The target is a PCRF domain-containing protein from Alphaproteobacteria, possibly a single domain of it.

Target sequence: MSNFMHKLAEGLRAREQYLEDHSAHPVFENKDENAFALEYEALKDELRAFSDLVKKLADRGEAFDETFERKIESEHEQLSVRIEAWAKELEKK

Starting nanobody, numbered sequentially along the chain: QVQLQESGGGLVQAGGSLRLSCAASGRTLSDYDMGWFRQAPGKEREFVATVTRIGGRTVYADFVKGRFTLSRDNAKNMVYLQMNSLKPEDTAVYYCGAVGPSGNIVFLSSYEYWGQGTQVTVSS

Computed backbone of the complex, before any changes:
Amino acid sequence: MSNFMHKLAEGLRAREQYLEDHSAHPVFENKDENAFALEYEALKDELRAFSDLVKKLADRGEAFDETFERKIESEHEQLSVRIEAWAKELEKK
Amino acid sequence: QVQLQESGGGLVQAGGSLRLSCAASGRTLSDYDMGWFRQAPGKEREFVATVTRIGGRTVYADFVKGRFTLSRDNAKNMVYLQMNSLKPEDTAVYYCGAVGPSGNIVFLSSYEYWGQGTQVTVSS
């Protein structure tokens, strides 16, 4: 129900799709280990962990104070910055 | 503001084991993803392993999977790299590094803080 929780879930879904959209990049055709592939898997794991956290919070109910909501938004932004930085470097290849 | 100090390096026979430690001061490690890199003579510093601040998940380079185990102890402000089944090709200076939450954990350029390094030498 919470507007905060709905927006957060939408943002996570968009980030998951954005990350997956880059998985078609030719760098991933190289079966040998490379930094982009390792980071891609780490980013997927971080998104999954964050999504699991969001699910736990939703299961507890909706009453979060403003301080907690800001902390969650900050964590989501930090992960988003990391994903965008990875994508930006990948696009240079 | 974070100062990192590695220890536990040394000379070991092939097949042997070493445990590297990375002690942090100045700030708590709970705010950082922590990693180990290594540099052999004439080579670039290369990724070995990282442990994330959220969830304590570990990422390993393929050349060390199954042989090295990375763990963190936030209460002691320590990170440990257990190195088993060592090979002469593992000979290198090993560096502990820290990256903030917005940095990529495999990319060398994302790491903001580094220790001075500890030498690991594996004899045949």

All structures and binding outcomes described here were predicted by computation, and none was measured.

The first design made the edit R53F in the nanobody's CDR2, and the modelled interface deteriorated sharply. R53 had formed a salt bridge with target E75 and a hydrogen bond with target Q78. Phenylalanine can provide neither, which may have contributed, although the variant could not be placed reliably enough to tell. The starting nanobody remained the baseline.

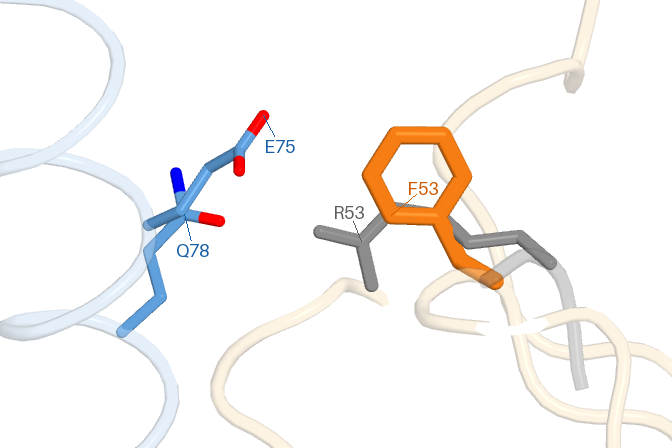
R53F beside target E75 and Q78, with the old side chain in gray, the new one in orange and target residues in blue. The close-ups each come from a single predicted structure, whose polar contacts are dashed; the description keeps to bonds found in a majority of the models.

F107M, in CDR3, was predicted to diminish binding severely and was dropped. The ring of F107 had rested against target A35 and F36. Methionine is also hydrophobic, but a flexible chain may be a poor substitute for a flat ring on this patch. The calculation found no dependable binding position for the variant.

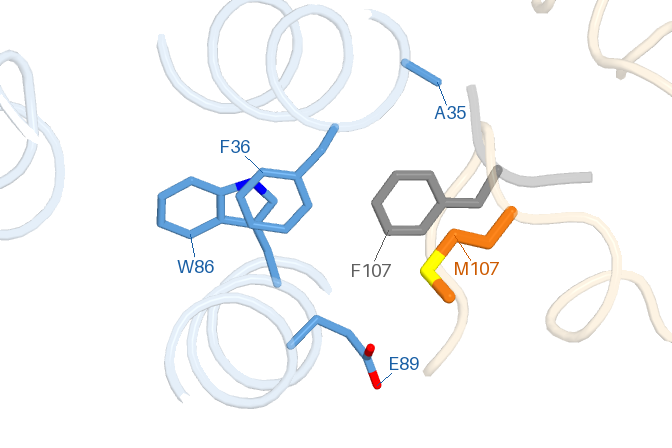
F107M with target A35, F36, W86 and E89.

R53M + N104K was strongly disfavored by the calculation. The design gave up the polar links from R53 to target E75 and Q78, and put a positive charge where CDR3 residue N104 had touched target E39. Lysine might seem a natural partner for that glutamate, but no reliable arrangement emerged, and the loss could not be assigned to either edit.

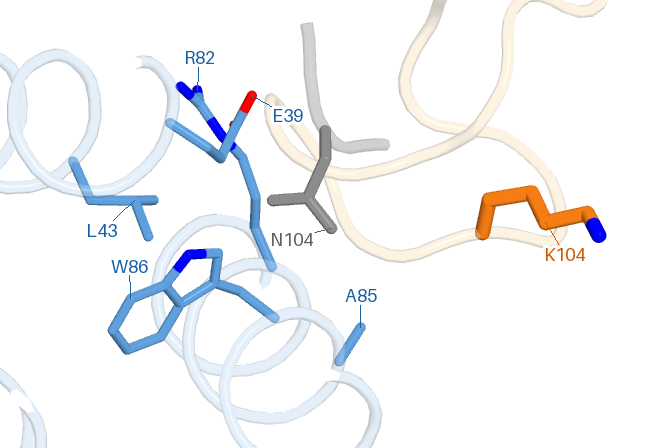
N104K, laid onto the earlier design's pose, with target E39, L43, R82, A85 and W86.

With T52I + N104L, the modelled interface improved, and this design became the baseline. CDR2 position 52 only grazed target E46, before and after. L104 kept the contact with target E39 and also reached A85 and W86, a nonpolar surface suited to leucine. Nearby, the binder's F107 gained contact with target E39, while its I105 lost target A42. The leucine was the likelier source of the gain, though it was not tested alone.

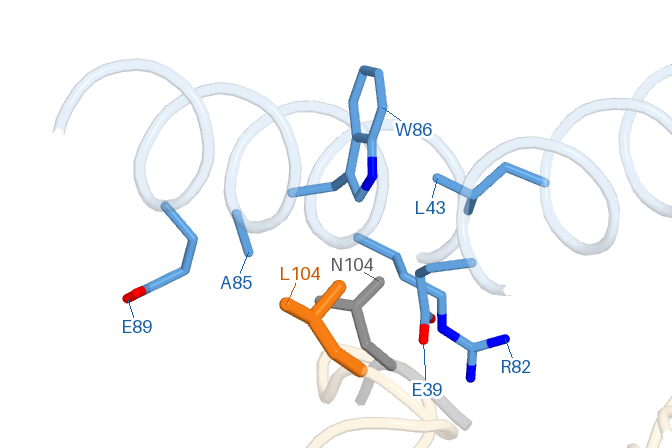
N104L among target E39, L43, R82, A85, W86 and E89.

R53T + S102Y was predicted to be harmless but offered no gain, so it was not kept. In this baseline, R53 hydrogen-bonded to target Q78 but lay near the like charge of target R82, with no salt bridge to E75. Threonine gave up both the bond and the possible repulsion. In CDR3, Y102 touched target Q78 as well as V81, which the serine had already reached. The effects may have offset each other, but a positive charge at binder position 53 was evidently not always required.

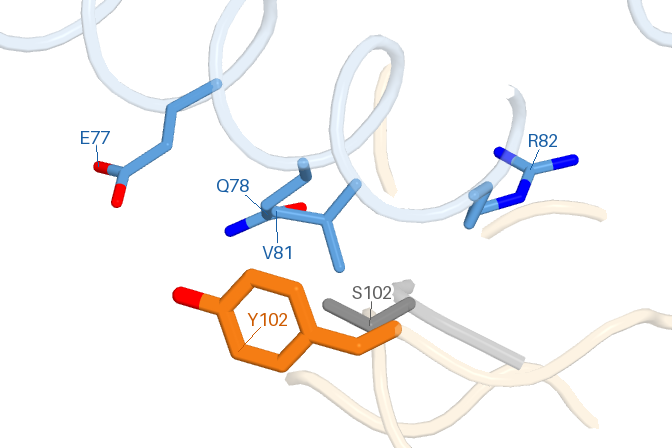
S102Y with target E77, Q78, V81 and R82.

L104F + I105L was predicted to destabilize the complex greatly. L104 had fitted against target E39, A85 and W86, and the backbone of I105 had hydrogen-bonded to E39. Both edits preserved hydrophobicity while changing shape, suggesting that a greasy side chain alone was not enough in this stretch of CDR3. The variant's placement was too uncertain to show which edit mattered.

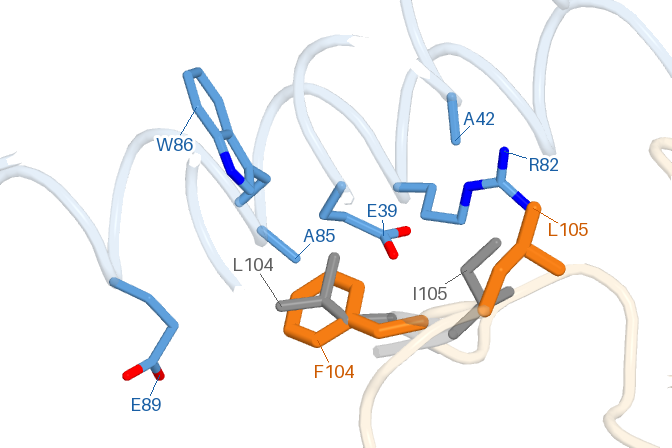
L104F + I105L with target E39, A42, R82, A85, W86 and E89.

The calculation disfavored R57Y + P101M. R57, in CDR2, had lain against target D45, while P101, in CDR3, touched target Q78 and made a backbone hydrogen bond to R82. Removing a proline can loosen a loop, and tyrosine puts a rigid ring in place of a flexible chain. Either might have mattered, but the variant gave no trustworthy contacts to judge by.

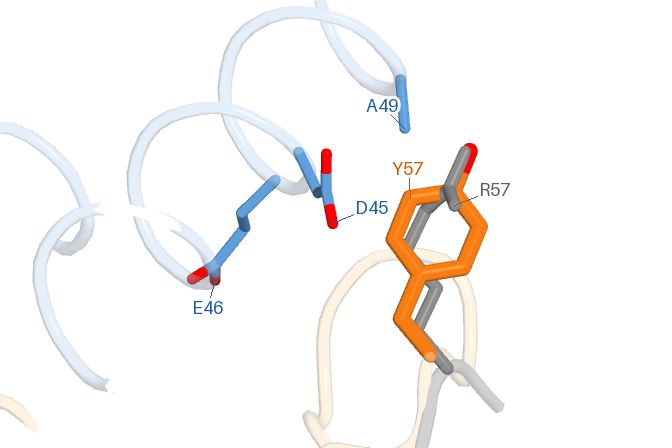
R57Y with target D45, E46 and A49.

I52S was predicted to boost binding and was carried forward alongside L104. The isoleucine had only brushed target E46, and the serine made no consistent contact. The visible change was at the binder's R57, which left target D45, formed a salt bridge with E46 and touched A49. A smaller residue at position 52 may have made room for that rearrangement.

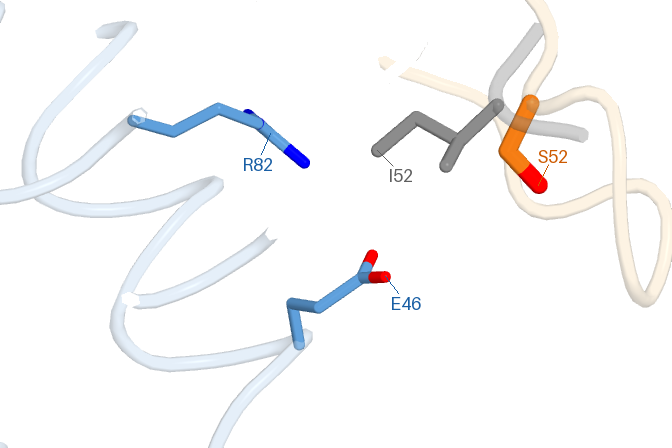
I52S with target E46 and R82.

L29I, in CDR1, left predicted binding essentially unchanged and was not adopted. Neither side chain engaged the target consistently. The binder's D33 came near the like charge of target E46, with no evident cost.

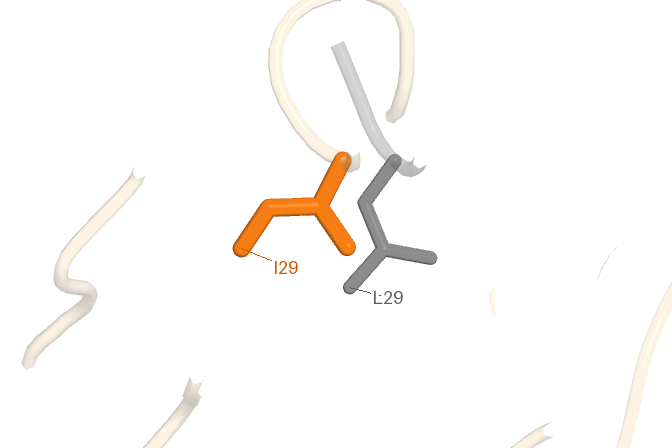
L29I, with no target residue close enough to be drawn.

R53K was predicted to be very harmful. Lysine kept the hydrogen bond to target Q78 but lost the salt bridge that arginine made with E75 in this baseline. The binder's R57 also lost its salt bridge to target E46 and settled against D45. Preserving the charge had not preserved the pairings, perhaps because lysine is shorter and offers fewer hydrogen-bonding directions. The baseline kept its arginine.

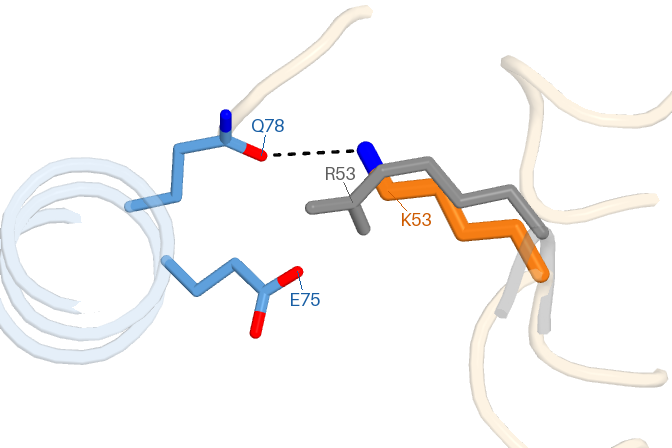
R53K with target E75 and Q78.

V59A + F107L was predicted to destabilize the complex, and the nanobody shifted on the target. CDR2 position 59 moved from target A42 to L38, while L107 met target E89 instead of A35, F36 and E39. Framework residue F47 lost target L38, and the binder's R53 left target E75 and Q78 to pair with E46, near the like charge of R82. Shrinking these hydrophobic side chains may have removed anchors that set the orientation. The design was discarded.

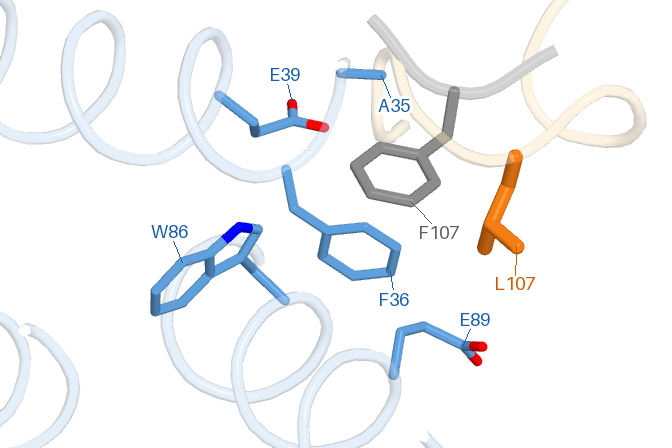
F107L with target A35, F36, E39, W86 and E89.

S102R made no appreciable difference to the modelled interface and was set aside. Arginine added target Q78 to the serine's contact with V81, and the binder's L104 reached target R82. However, the binder's R53 and R57 lost their salt bridges to target E75 and E46, and its D33 approached E46. Gains and losses may have cancelled.

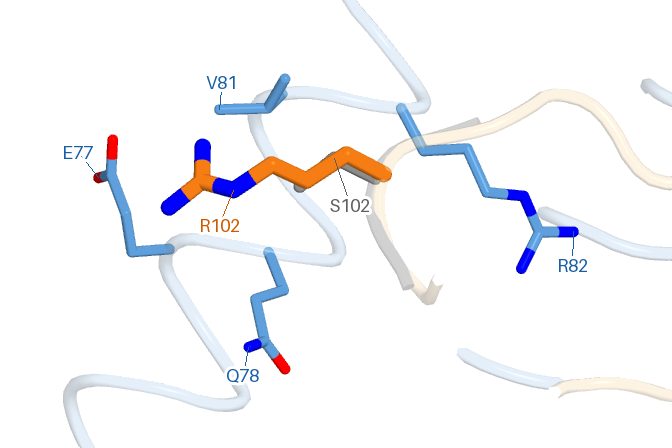
S102R with target E77, Q78, V81 and R82.

D33S + R53K + S110G was favored by the calculation and became the baseline. This time K53 held both the salt bridge to target E75 and the hydrogen bond to Q78. D33, in CDR1, had only skimmed target R82, and neither S33 nor CDR3 position 110 made lasting contact. The binder's S52 and I54 now met target E46, while R57 left E46 and A49 for D45, and G103 lost a backbone hydrogen bond to target R82. Since R53K alone had fared badly, one or both accompanying edits apparently changed its setting. Removing the binder's aspartate near the acidic target E46 was a plausible reason, but was not isolated.

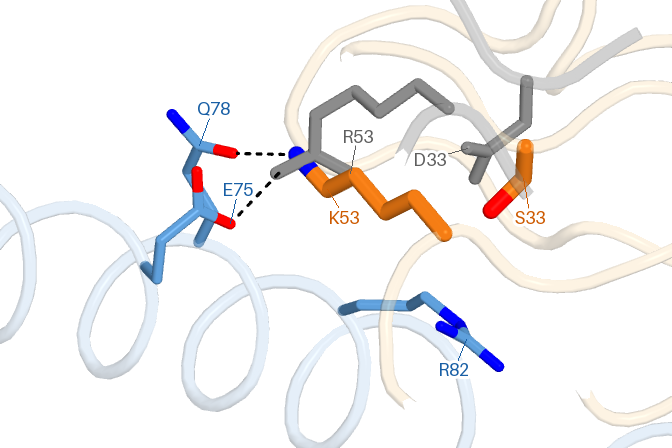
R53K and D33S with target E75, Q78 and R82.

After S52D + I105S, the modelled interface deteriorated badly. D52 placed a negative charge directly against target E46. S105 kept the backbone hydrogen bond to target E39 but lacked the isoleucine's side-chain contacts with A42 and R82. The binder's R57 also lost a salt bridge to target D45, and S102 lost its hold on target Q78 and V81. Repulsion and lost packing were both credible causes.

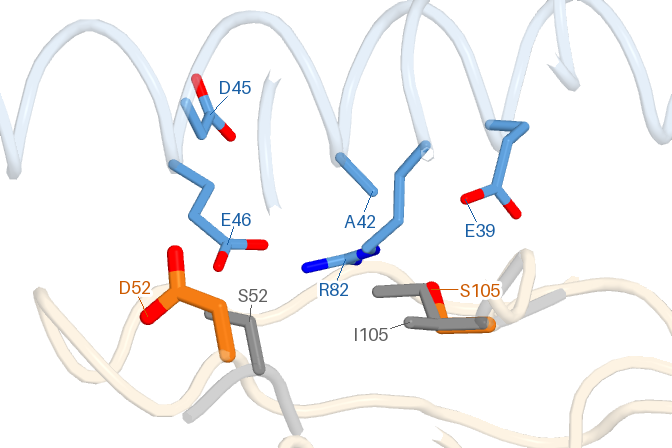
I105S and S52D with target E39, A42, D45, E46 and R82.

I54V + S102A + L104Y was predicted to diminish binding greatly. In CDR2, V54 still touched target E46 and F50. A102 lay against target Q78 and V81 but could not reproduce the serine's hydrogen bond to the Q78 backbone. Y104 hydrogen-bonded to the backbone of target A85 and W86, and the binder's G103 regained its bond to target R82, yet positions 104 and 105 both lost their packing against R82. The contacts did not clearly explain so large a drop, though this was another unfavorable design with a ring at position 104.

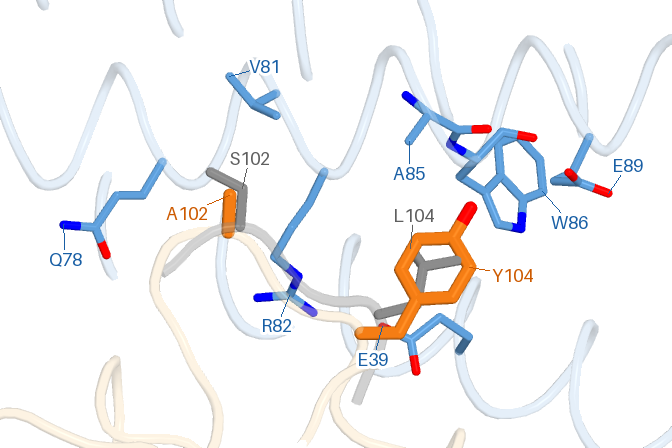
L104Y and S102A with target E39, Q78, V81, R82, A85 and W86.

R57I + S102G was predicted to be helpful, and both edits were carried forward. I57 gave up the arginine's salt bridge to target D45 but lay against both D45 and E46, presumably along their carbon stems. G102 lost the serine's hydrogen bond and only skimmed target Q78, V81 and R82. Compact packing at position 57 or greater backbone freedom at 102 might explain the gain. Either way, those polar links were dispensable in this combination.

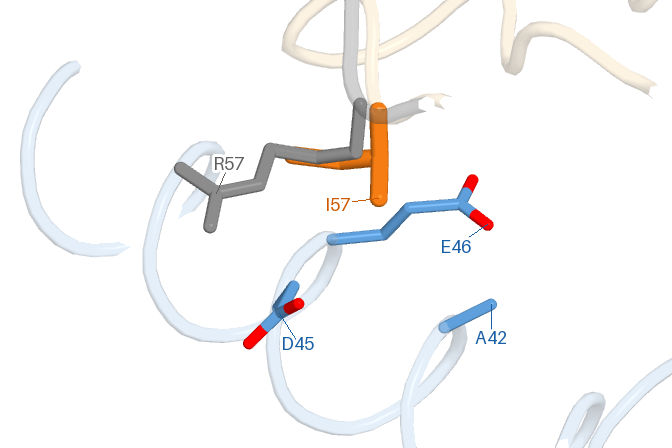
R57I with target A42, D45 and E46.

G103I, in CDR3, was predicted to be harmful and was not retained. Like the glycine, the isoleucine made only marginal contact with target R82. The binder's I54 and V59 gained contacts with target E75 and A42, respectively, so lost contacts did not account for the result. The loop may have needed a backbone shape that glycine adopts more easily.

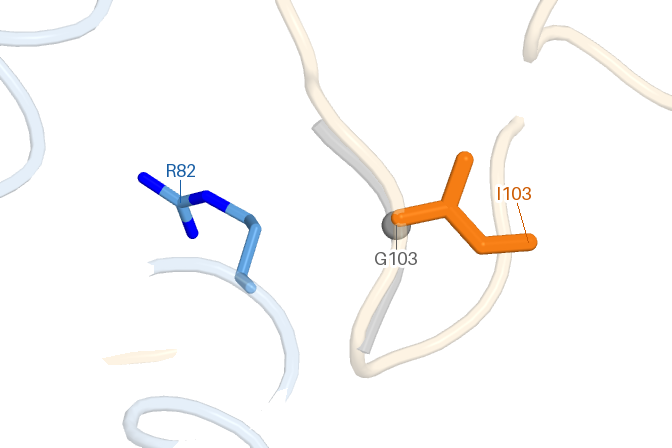
G103I with target R82.

G102H + L104E was heavily disfavored by the calculation, which could not settle on a binding position. Histidine added bulk where G102 had skimmed target Q78, V81 and R82, although large residues had been tolerated there in earlier baselines. Glutamate replaced a leucine nestled against target E39, R82, A85 and W86. A negative charge beside E39 and that nonpolar surface was the likelier problem, but the edits were not separated.

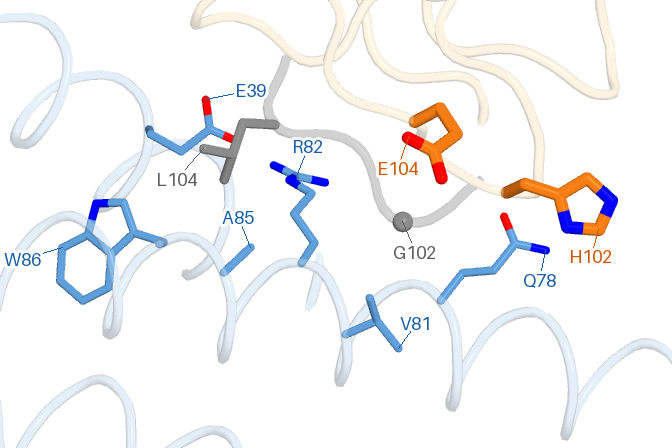
L104E and G102H, laid onto the earlier design's pose, with target E39, Q78, V81, R82, A85 and W86.

The best design overall was the baseline established by R57I + S102G. It differed from the start by D33S + T52S + R53K + R57I + S102G + N104L + S110G, had a confidently modelled interface and was predicted to bind far better.

Final sequence: QVQLQESGGGLVQAGGSLRLSCAASGRTLSDYSMGWFRQAPGKEREFVATVSKIGGITVYADFVKGRFTLSRDNAKNMVYLQMNSLKPEDTAVYYCGAVGPGGLIVFLSGYEYWGQGTQVTVSS

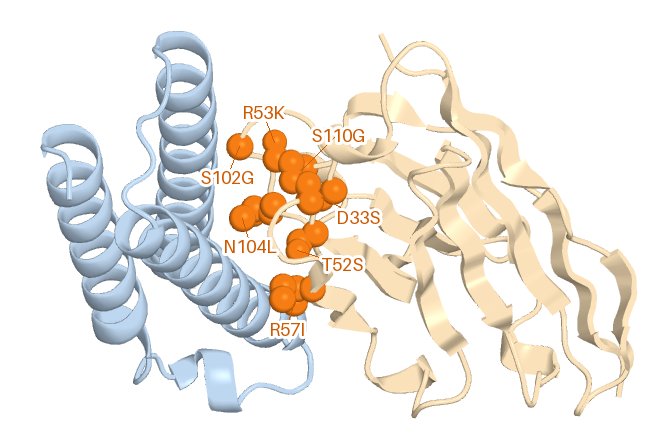
The whole final complex, with the target in pale blue, the binder in pale orange and the side chains that differ from the start as orange spheres.

On this helical target, the predictions favored a hydrophobic CDR3 of a particular shape. L104 sat against target E39, R82, A85 and W86, I105 against R82, V106 against A35, L38 and E39, and F107 against A35, F36 and E39. The backbones of I105 and V106 also hydrogen-bonded to target E39. Glycine was preferred to isoleucine at binder position 103, while 102 accepted both small and large residues. Designs with an aromatic or charged residue at 104, or with I105 or F107 replaced, were all disfavored, although only F107M was tested alone.

In CDR2, the predictions favored a small, uncharged serine at position 52 beside target E46, and disfavored the design that put aspartate there. The best design had I54 against target F50 and L79, and I57 against D45 and E46, so an acidic patch did not always call for a positive partner. At position 53, a basic side chain able to reach target E75 and Q78 was generally preferred, with lysine favored only alongside D33S + S110G. Designs with phenylalanine or methionine there fared poorly. Around these positions, the modelled interface was completed by the binder's F47 and V59 on target L38, its P101 on target Q78, and a hydrogen bond from framework D62 to target N34.